# Fitting a helical minibinder to a DUF697 protein

How can a small, soluble protein grip a surface made largely of hydrocarbon? This site, on a DUF697 domain-containing protein from Verrucomicrobiota, offers leucines, valines, alanines and prolines, with occasional arginines. All structures and binding outcomes here are computed, and none comes from experiment.

Target: MLVNPVDATAIATCAASRKVIVQHSVLVAGASLIRIPLADSLTVTAVQLAMFRALARLHRRPEDDRELSAVLASIGGGMLSFLIGRSGPALAFKTAALAIPVVGPLVRYGAGPALMAGYTWVLGEAFRRHFAAGGSTRDFTVKRFREIARDLMPQGSLG

Starting binder: SKKEKKRKALEEALEYVDFFKRINRQMYKEAGGNKEVVEAIYKKNMKALEAVEKEFKKELKKL

Structure prediction before any mutation:
């Protein structure tokens, strides 16, 4: 079966990108299981930056650590920004968890790695979709991330 | 009402947890490398998410 060379390249880039995303998300899960949450934020950020660098390379974008770090920081990479942010999904989770005293420890000592890994996956997939649509690293703003992530995550009630 | 706001927050939080459960399943299916280590991470993560889910559902029933 003959495949259009452009289509074959896009398929290969998507497959390689998905592998990078899953590999780094699993690594975040593993790293978070053995660390105190605050001490692990630097490790999670480093893994997420490495993921962004690999995705930029796969999509033939500059691998400028300063630019990639700035984008990651701008979007609130890392678990603490995501979990303590005031976005709809994070706020709903936080509000519900605060109402139930036992849930805080369950998250801190149990569910945290799963949440951090899932967030890393969302970050990577949003970045991948942005590049696949022709976007540049500079154009990957908080607004752009939220647009893509809305399709990937459960949406809150529209009040 | 406070009761309605709490109900909506719990329902949204449950959807949030369910999303992360789906993500963890996908990561396990697609993960390469040491299957024994990946399976252990997956099982631990799912058990932890289910514990949180159980507590949210329990609280929702009170409403």
């Amino acid at each position: 079966m003959l495949v259009n060379p452009v289509d074959a390249t896009a398929i290969a880039t998507c497959a390689a990108s998905r592998k990078v995303i899953v590999q780094h998300s699993v690594l975040v899960a593993g790293a978070s299981l053995i660390r105190i949450p605050l001490a692990d934020s630097l490790t999670v950020t480093a893994v997420q930056l490495a993921m962004f660098r690999a995705l930029a390379r796969l999509h033939r974008r500059p691998e400028d650590d300063r630019e990639l770090s700035a984008v990651l920081a701008s979007i609130g990479g890392g678990m603490l920004s995501f979990l303590i942010g005031r976005s709809g999904p994070a706020l709903a989770f936080k509000t519900a968890a605060l109402a139930i005293p036992v849930v805080g420890p369950l998250v801190r000592y149990g569910a945290g790695p799963a949440l951090m890994a899932g967030y890393t996956w969302v970050l990577g997939e949003a970045f991948r979709r942005h590049f696949a649509a022709g976007g540049s690293t500079r154009d990957f703003t908080v607004k752009r991330f939220r647009e893509i992530a809305r399709d990937l995550m459960p949406q809150g009630s529209l009040g | 009402s406070k009761k309605e706001k709490k109900r909506k927050a719990l329902e949204e939080a449950l959807e949030y947890v369910d999303f992360f459960k789906r993500i963890n399943r996908q990561m396990y299916k697609e993960a390469g490398g040491n299957k024994e280590v990946v399976e252990a991470i997956y099982k631990k993560n799912m058990k932890a998410l289910e514990a949180v889910e159980k507590e949210f559902k329990k609280e929702l029933k009170k409403l």

Each round alters the running best, initially this two-helix binder. Swapped residues belong to the binder, and the residues they touch belong to the target.

## The middle of helix 2

Problem: Binder Leu49 rests against target Ala114. What does p.Leu49Asn do?

Solution: It is predicted to weaken binding sharply. Asn49 only grazes Ala114 and Leu115, and several other contacts disappear. A polar amide probably suits this greasy patch poorly.

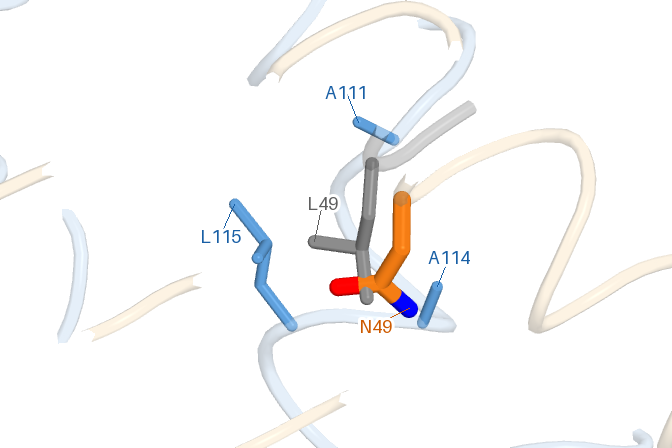
p.Leu49Asn near Ala114 and Leu115, with the old side chain gray, the new one orange and target residues blue. Here and below, any dashes link polar atoms that lie close in one sampled model; only those that persist from model to model count as bonds in the text.

Problem: Ala51 touches target Leu106. How does p.Ala51Phe fare?

Solution: Predicted binding is far weaker, with no reliable placement of the binder. The ring may need more room than this position offers.

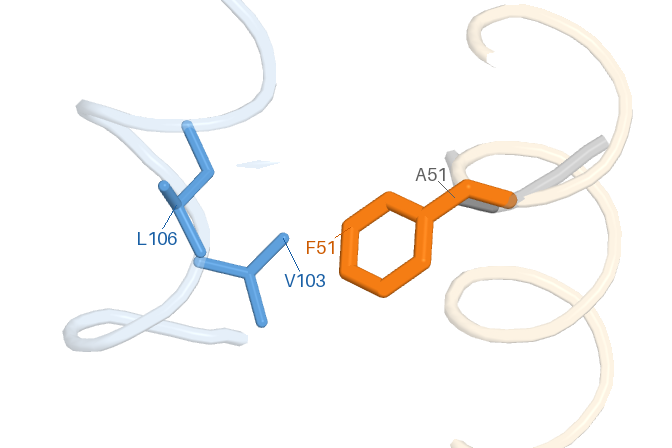
p.Ala51Phe beside target Val103 and Leu106.

## Across both helices

Problem: Phe20 contacts target Leu115 and Gly118, Glu30 pairs with Arg18 and touches Val22, and Ala48 meets Gly110 and Ala111. What follows from p.Phe20Leu/p.Glu30Arg/p.Ala48Pro?

Solution: The trio is predicted to weaken binding greatly, leaving the pose uncertain. Lost aromatic bulk, charge repulsion and a proline-disrupted helix are all possible causes.

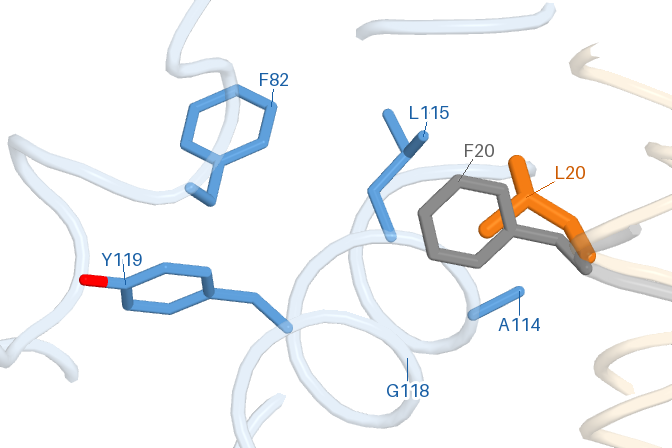
p.Phe20Leu near target Leu115 and Gly118.

Problem: Phe20 and Leu49 cover target Leu115, Gly118 and Ala114, while Glu59 touches Ile100. What about p.Phe20Asp/p.Leu49Tyr/p.Glu59Val?

Solution: Modelled binding drops steeply, and no trustworthy pose emerges. Burying aspartate's charge could be costly, though that swap is not isolated.

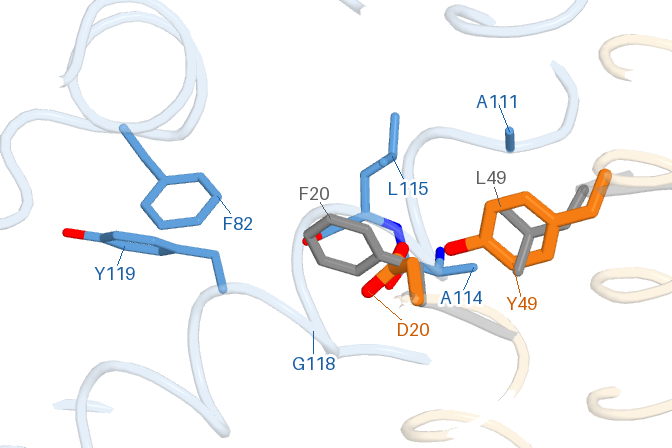
p.Phe20Asp/p.Leu49Tyr near target Ala114, Leu115 and Gly118.

Problem: Glu12 touches target Ala92, Ala51 touches Leu106, and Phe19 nestles among Val122, Leu152, Met153 and Pro154. What comes of p.Glu12Lys/p.Phe19Trp/p.Ala51Arg?

Solution: Binding is predicted to weaken severely, without a dependable pose. Larger side chains at 19 and 51 may crowd the interface.

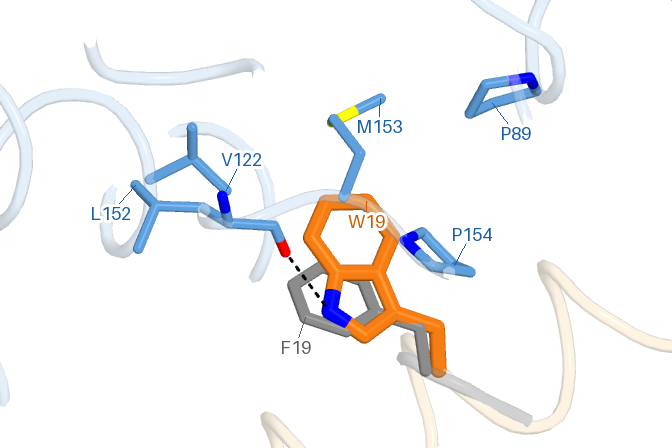
p.Phe19Trp among target Val122, Leu152, Met153 and Pro154.

Problem: Glu30 meets target Arg18 and Val22, Lys44 meets Leu33, and Phe56 spans Phe93, Ala96, Ala97, Ile100 and Val103. How does p.Glu30Asp/p.Lys44Glu/p.Phe56Leu compare?

Solution: Much weaker binding is predicted, and placement is unresolved. Shorter side chains might miss their partners, but the causes cannot be separated.

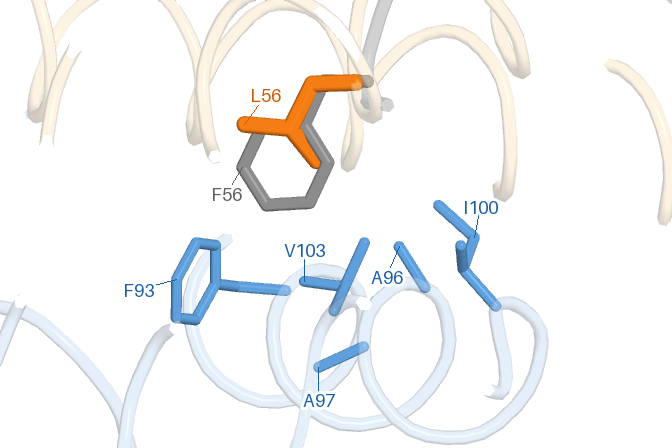
p.Phe56Leu near target Phe93, Ile100 and Val103.

Problem: Lys8 has no steady partner, Glu12 touches target Ala92, and Phe56 covers the Phe93 patch. What does p.Lys8His/p.Glu12Gln/p.Phe56Ser bring?

Solution: It is predicted to weaken binding. His8 and Ser56 make no lasting contact, while Gln12 brushes Pro101, Val102, Gly156 and Ser157. Losing the ring's packing is a plausible cause.

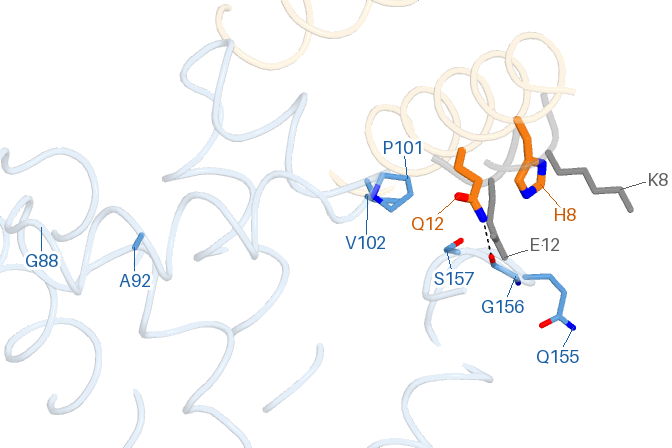
p.Lys8His/p.Glu12Gln with target Ala92, Pro101 and Ser157.

Problem: Lys8 is unengaged, Phe19 sits against target Val122 and residues 152–154, and Ala48 meets Gly110 and Ala111. What happens with p.Lys8Glu/p.Phe19Tyr/p.Ala48Glu?

Solution: Predicted binding falls a long way, with no convincing pose. A hydroxyl or carboxylate may be hard to bury in these nonpolar spots.

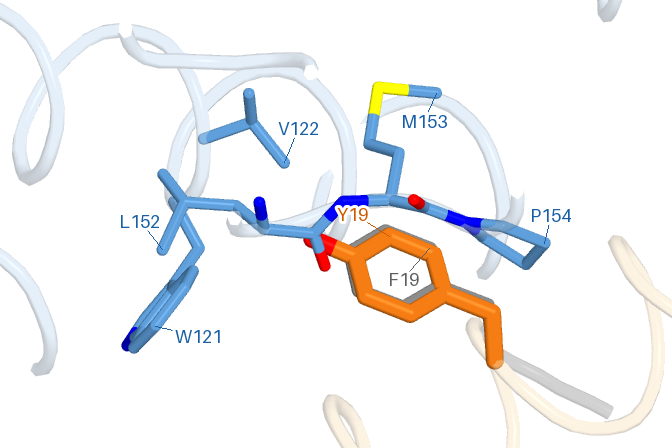
p.Phe19Tyr laid onto the earlier design's pose, near target Val122 and Met153.

## Along helix 2

Problem: Lys44 lies against target Leu33. Does p.Lys44Arg matter?

Solution: It is predicted to strengthen binding and joins the running best. Arg44 keeps Leu33 and hydrogen-bonds to the backbone of Gly110, probably helped by its longer reach.

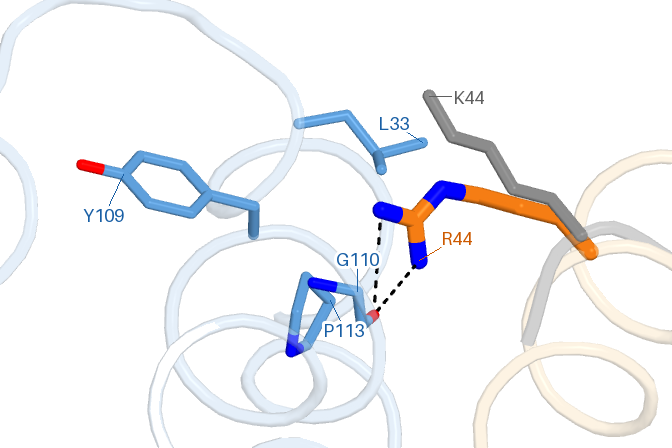
p.Lys44Arg near target Leu33 and Gly110.

Problem: Asn45 touches target Ala114, Ala51 touches Leu106, and Phe56 covers the Phe93 patch. Where does p.Asn45Leu/p.Ala51Gly/p.Phe56Tyr lead?

Solution: Stronger binding is predicted, and all three swaps carry forward. Leu45 contacts Leu33, Pro113 and Ala114, while Gly51 skims Tyr109. Tyr56 packs against Val102 and Pro105 and hydrogen-bonds to Val102's backbone. The pose shifts, with binder helix 1 leaving target Phe93 and gaining Leu98 and Pro101. Added nonpolar burial and the hydrogen bond may both contribute.

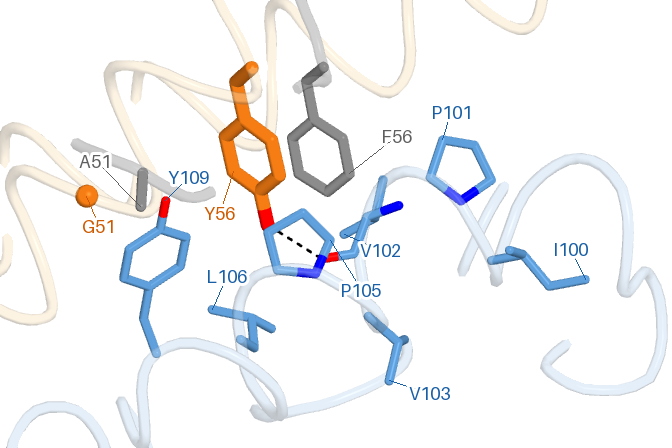
p.Ala51Gly/p.Phe56Tyr near target Val102, Pro105 and Tyr109.

## The edges of the interface

Problem: Lys5 touches target Leu98, Glu15 grazes Pro154 and Gly156, and Gln26 meets Trp121. What about p.Lys5Glu/p.Glu15Ala/p.Gln26Ile?

Solution: This set is predicted to strengthen binding and becomes the running best. Glu5 retains Leu98, Ala15 settles against Pro154, and Ile26 brushes Val22 and Trp121. Binder Phe19 regains target Leu152, lost in the shift. Alanine may let that loop sit closer, though no swap earns individual credit.

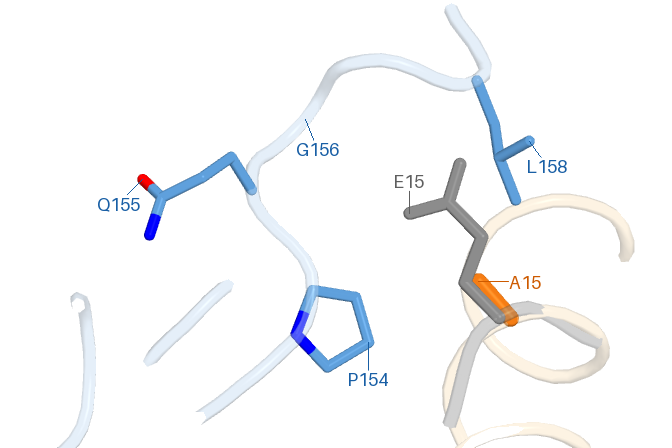
p.Glu15Ala beside target Pro154 and Gly156.

Problem: Glu12 skims target Arg86 and Leu158, and Arg44 now contacts just Leu33. Glu55 lies against Pro105 and Tyr109 and forms a salt bridge with Arg108. How does p.Glu12Thr/p.Arg44Ser/p.Glu55Asp fare?

Solution: Binding is predicted to weaken. Thr12 meets Leu158 and Ser44 keeps Leu33, but Asp55 merely grazes Tyr109. The pose shifts and binder Tyr56 loses its hydrogen bond. Aspartate may be too short to reach Arg108.

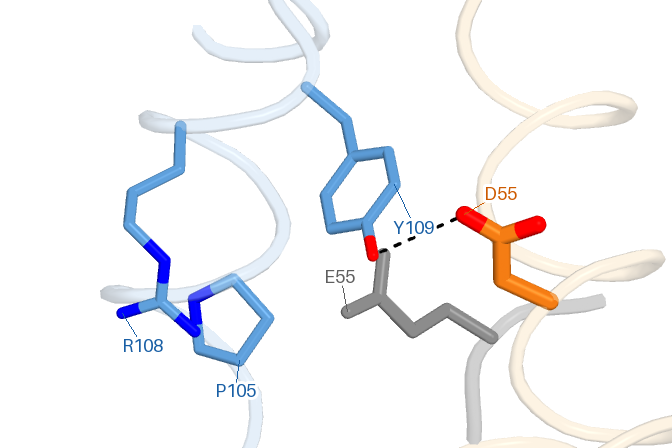
p.Glu55Asp near target Pro105, Arg108 and Tyr109.

Problem: Glu5, Lys6 and Leu49 touch target Leu98, Pro101 and Ala114, respectively. What does p.Glu5Lys/p.Lys6Gln/p.Leu49Met change?

Solution: Predicted binding is about the same, so the running best stands. Lys5 and Gln6 both meet Leu98. Met49 keeps Ala114, suggesting that another flexible hydrocarbon-rich side chain can serve there.

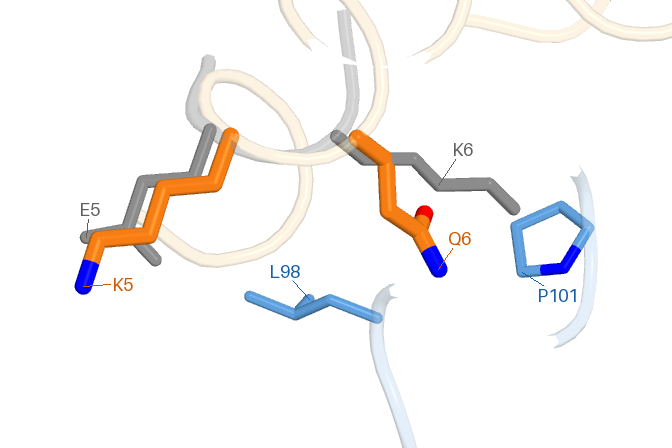
p.Glu5Lys/p.Lys6Gln near target Leu98 and Pro101.

## The central contacts and the end of helix 1

Problem: Ala40 has no steady partner, Leu45 spans target Leu33, Pro113 and Ala114, and Gly51 skims Tyr109. What follows from p.Ala40Lys/p.Leu45Asn/p.Gly51Ala?

Solution: The combination is predicted to weaken binding. Lys40 stays unengaged, Ala51 packs against Tyr109, and Asn45 keeps only Ala114. Reduced coverage at 45 is a likely, but unisolated, cause.

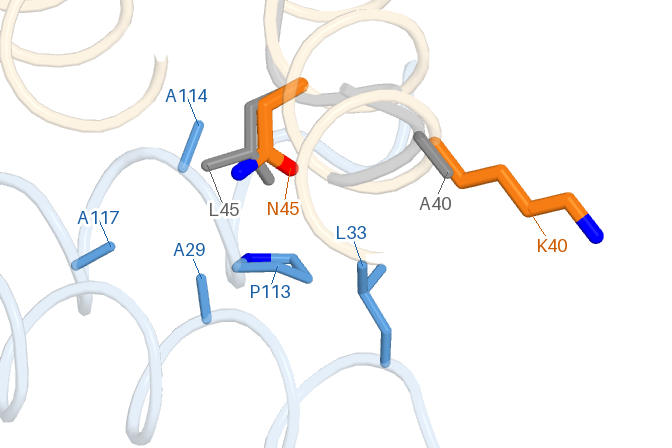
p.Ala40Lys/p.Leu45Asn near target Leu33, Pro113 and Ala114.

Problem: Phe19 contacts target Val122, Leu152, Met153 and Pro154. What does p.Phe19Trp do alone?

Solution: Modelled binding weakens. Trp19 retains all those partners and adds a hydrogen bond to Leu152's backbone, so the contacts do not explain the loss.

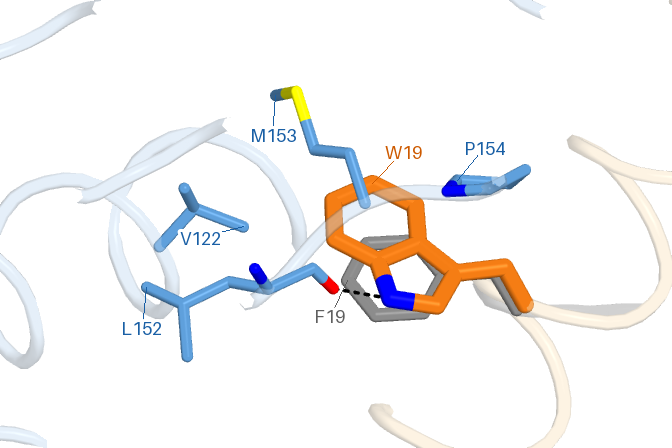
p.Phe19Trp beside target Val122, Leu152, Met153 and Pro154.

Problem: Glu30 now touches only target Val22. What about p.Glu30Pro?

Solution: It is predicted to weaken binding greatly. Pro30 makes no steady contact, and binder Met27 loses target Val26. Lacking a backbone NH, proline probably distorts the helix.

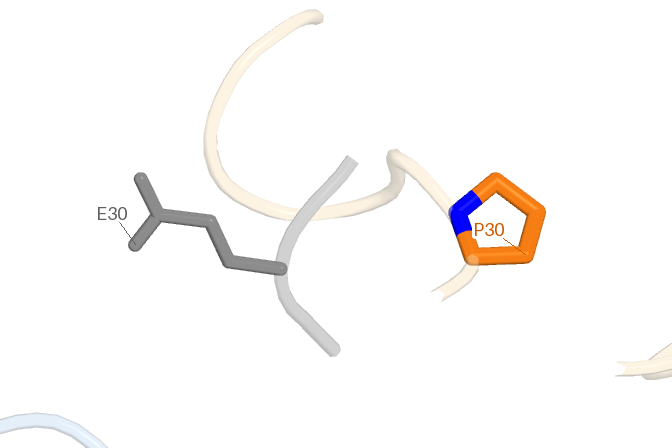
p.Glu30Pro, with the old binder laid onto the new pose and no target residue close enough to draw.

## What this target wants

The best design comes from the round that introduces p.Lys5Glu/p.Glu15Ala/p.Gln26Ile, and also carries p.Lys44Arg/p.Asn45Leu/p.Ala51Gly/p.Phe56Tyr. Its modelled interface is confident, and its predicted binding is far stronger than the starting binder's.

Final binder: SKKEEKRKALEEALAYVDFFKRINRIMYKEAGGNKEVVEAIYKRLMKALEGVEKEYKKELKKL

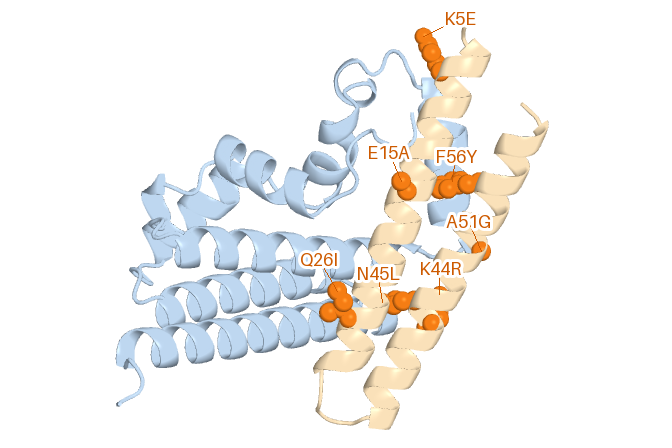
The final complex, target pale blue and binder pale orange, with side chains that differ from the start as orange spheres.

The predictions favor a nonpolar center. On binder helix 1, Phe19 meets target Val122 and residues 152–154, Phe20 covers Leu115 and Gly118, and Tyr16, Ile23 and Met27 extend the packing. On helix 2, they favor leucine at 45, leucine or methionine at 49, and small residues at 48 and 51.

At the rim, the favored designs have long or hydrogen-bonding side chains: Arg44 by target Leu33, Glu55 reaching Arg108, and Tyr56 bonding to Val102's backbone. Many of these preferences rest on combined swaps. The single swaps argue most directly against asparagine at 49, phenylalanine at 51, tryptophan at 19 and proline at 30.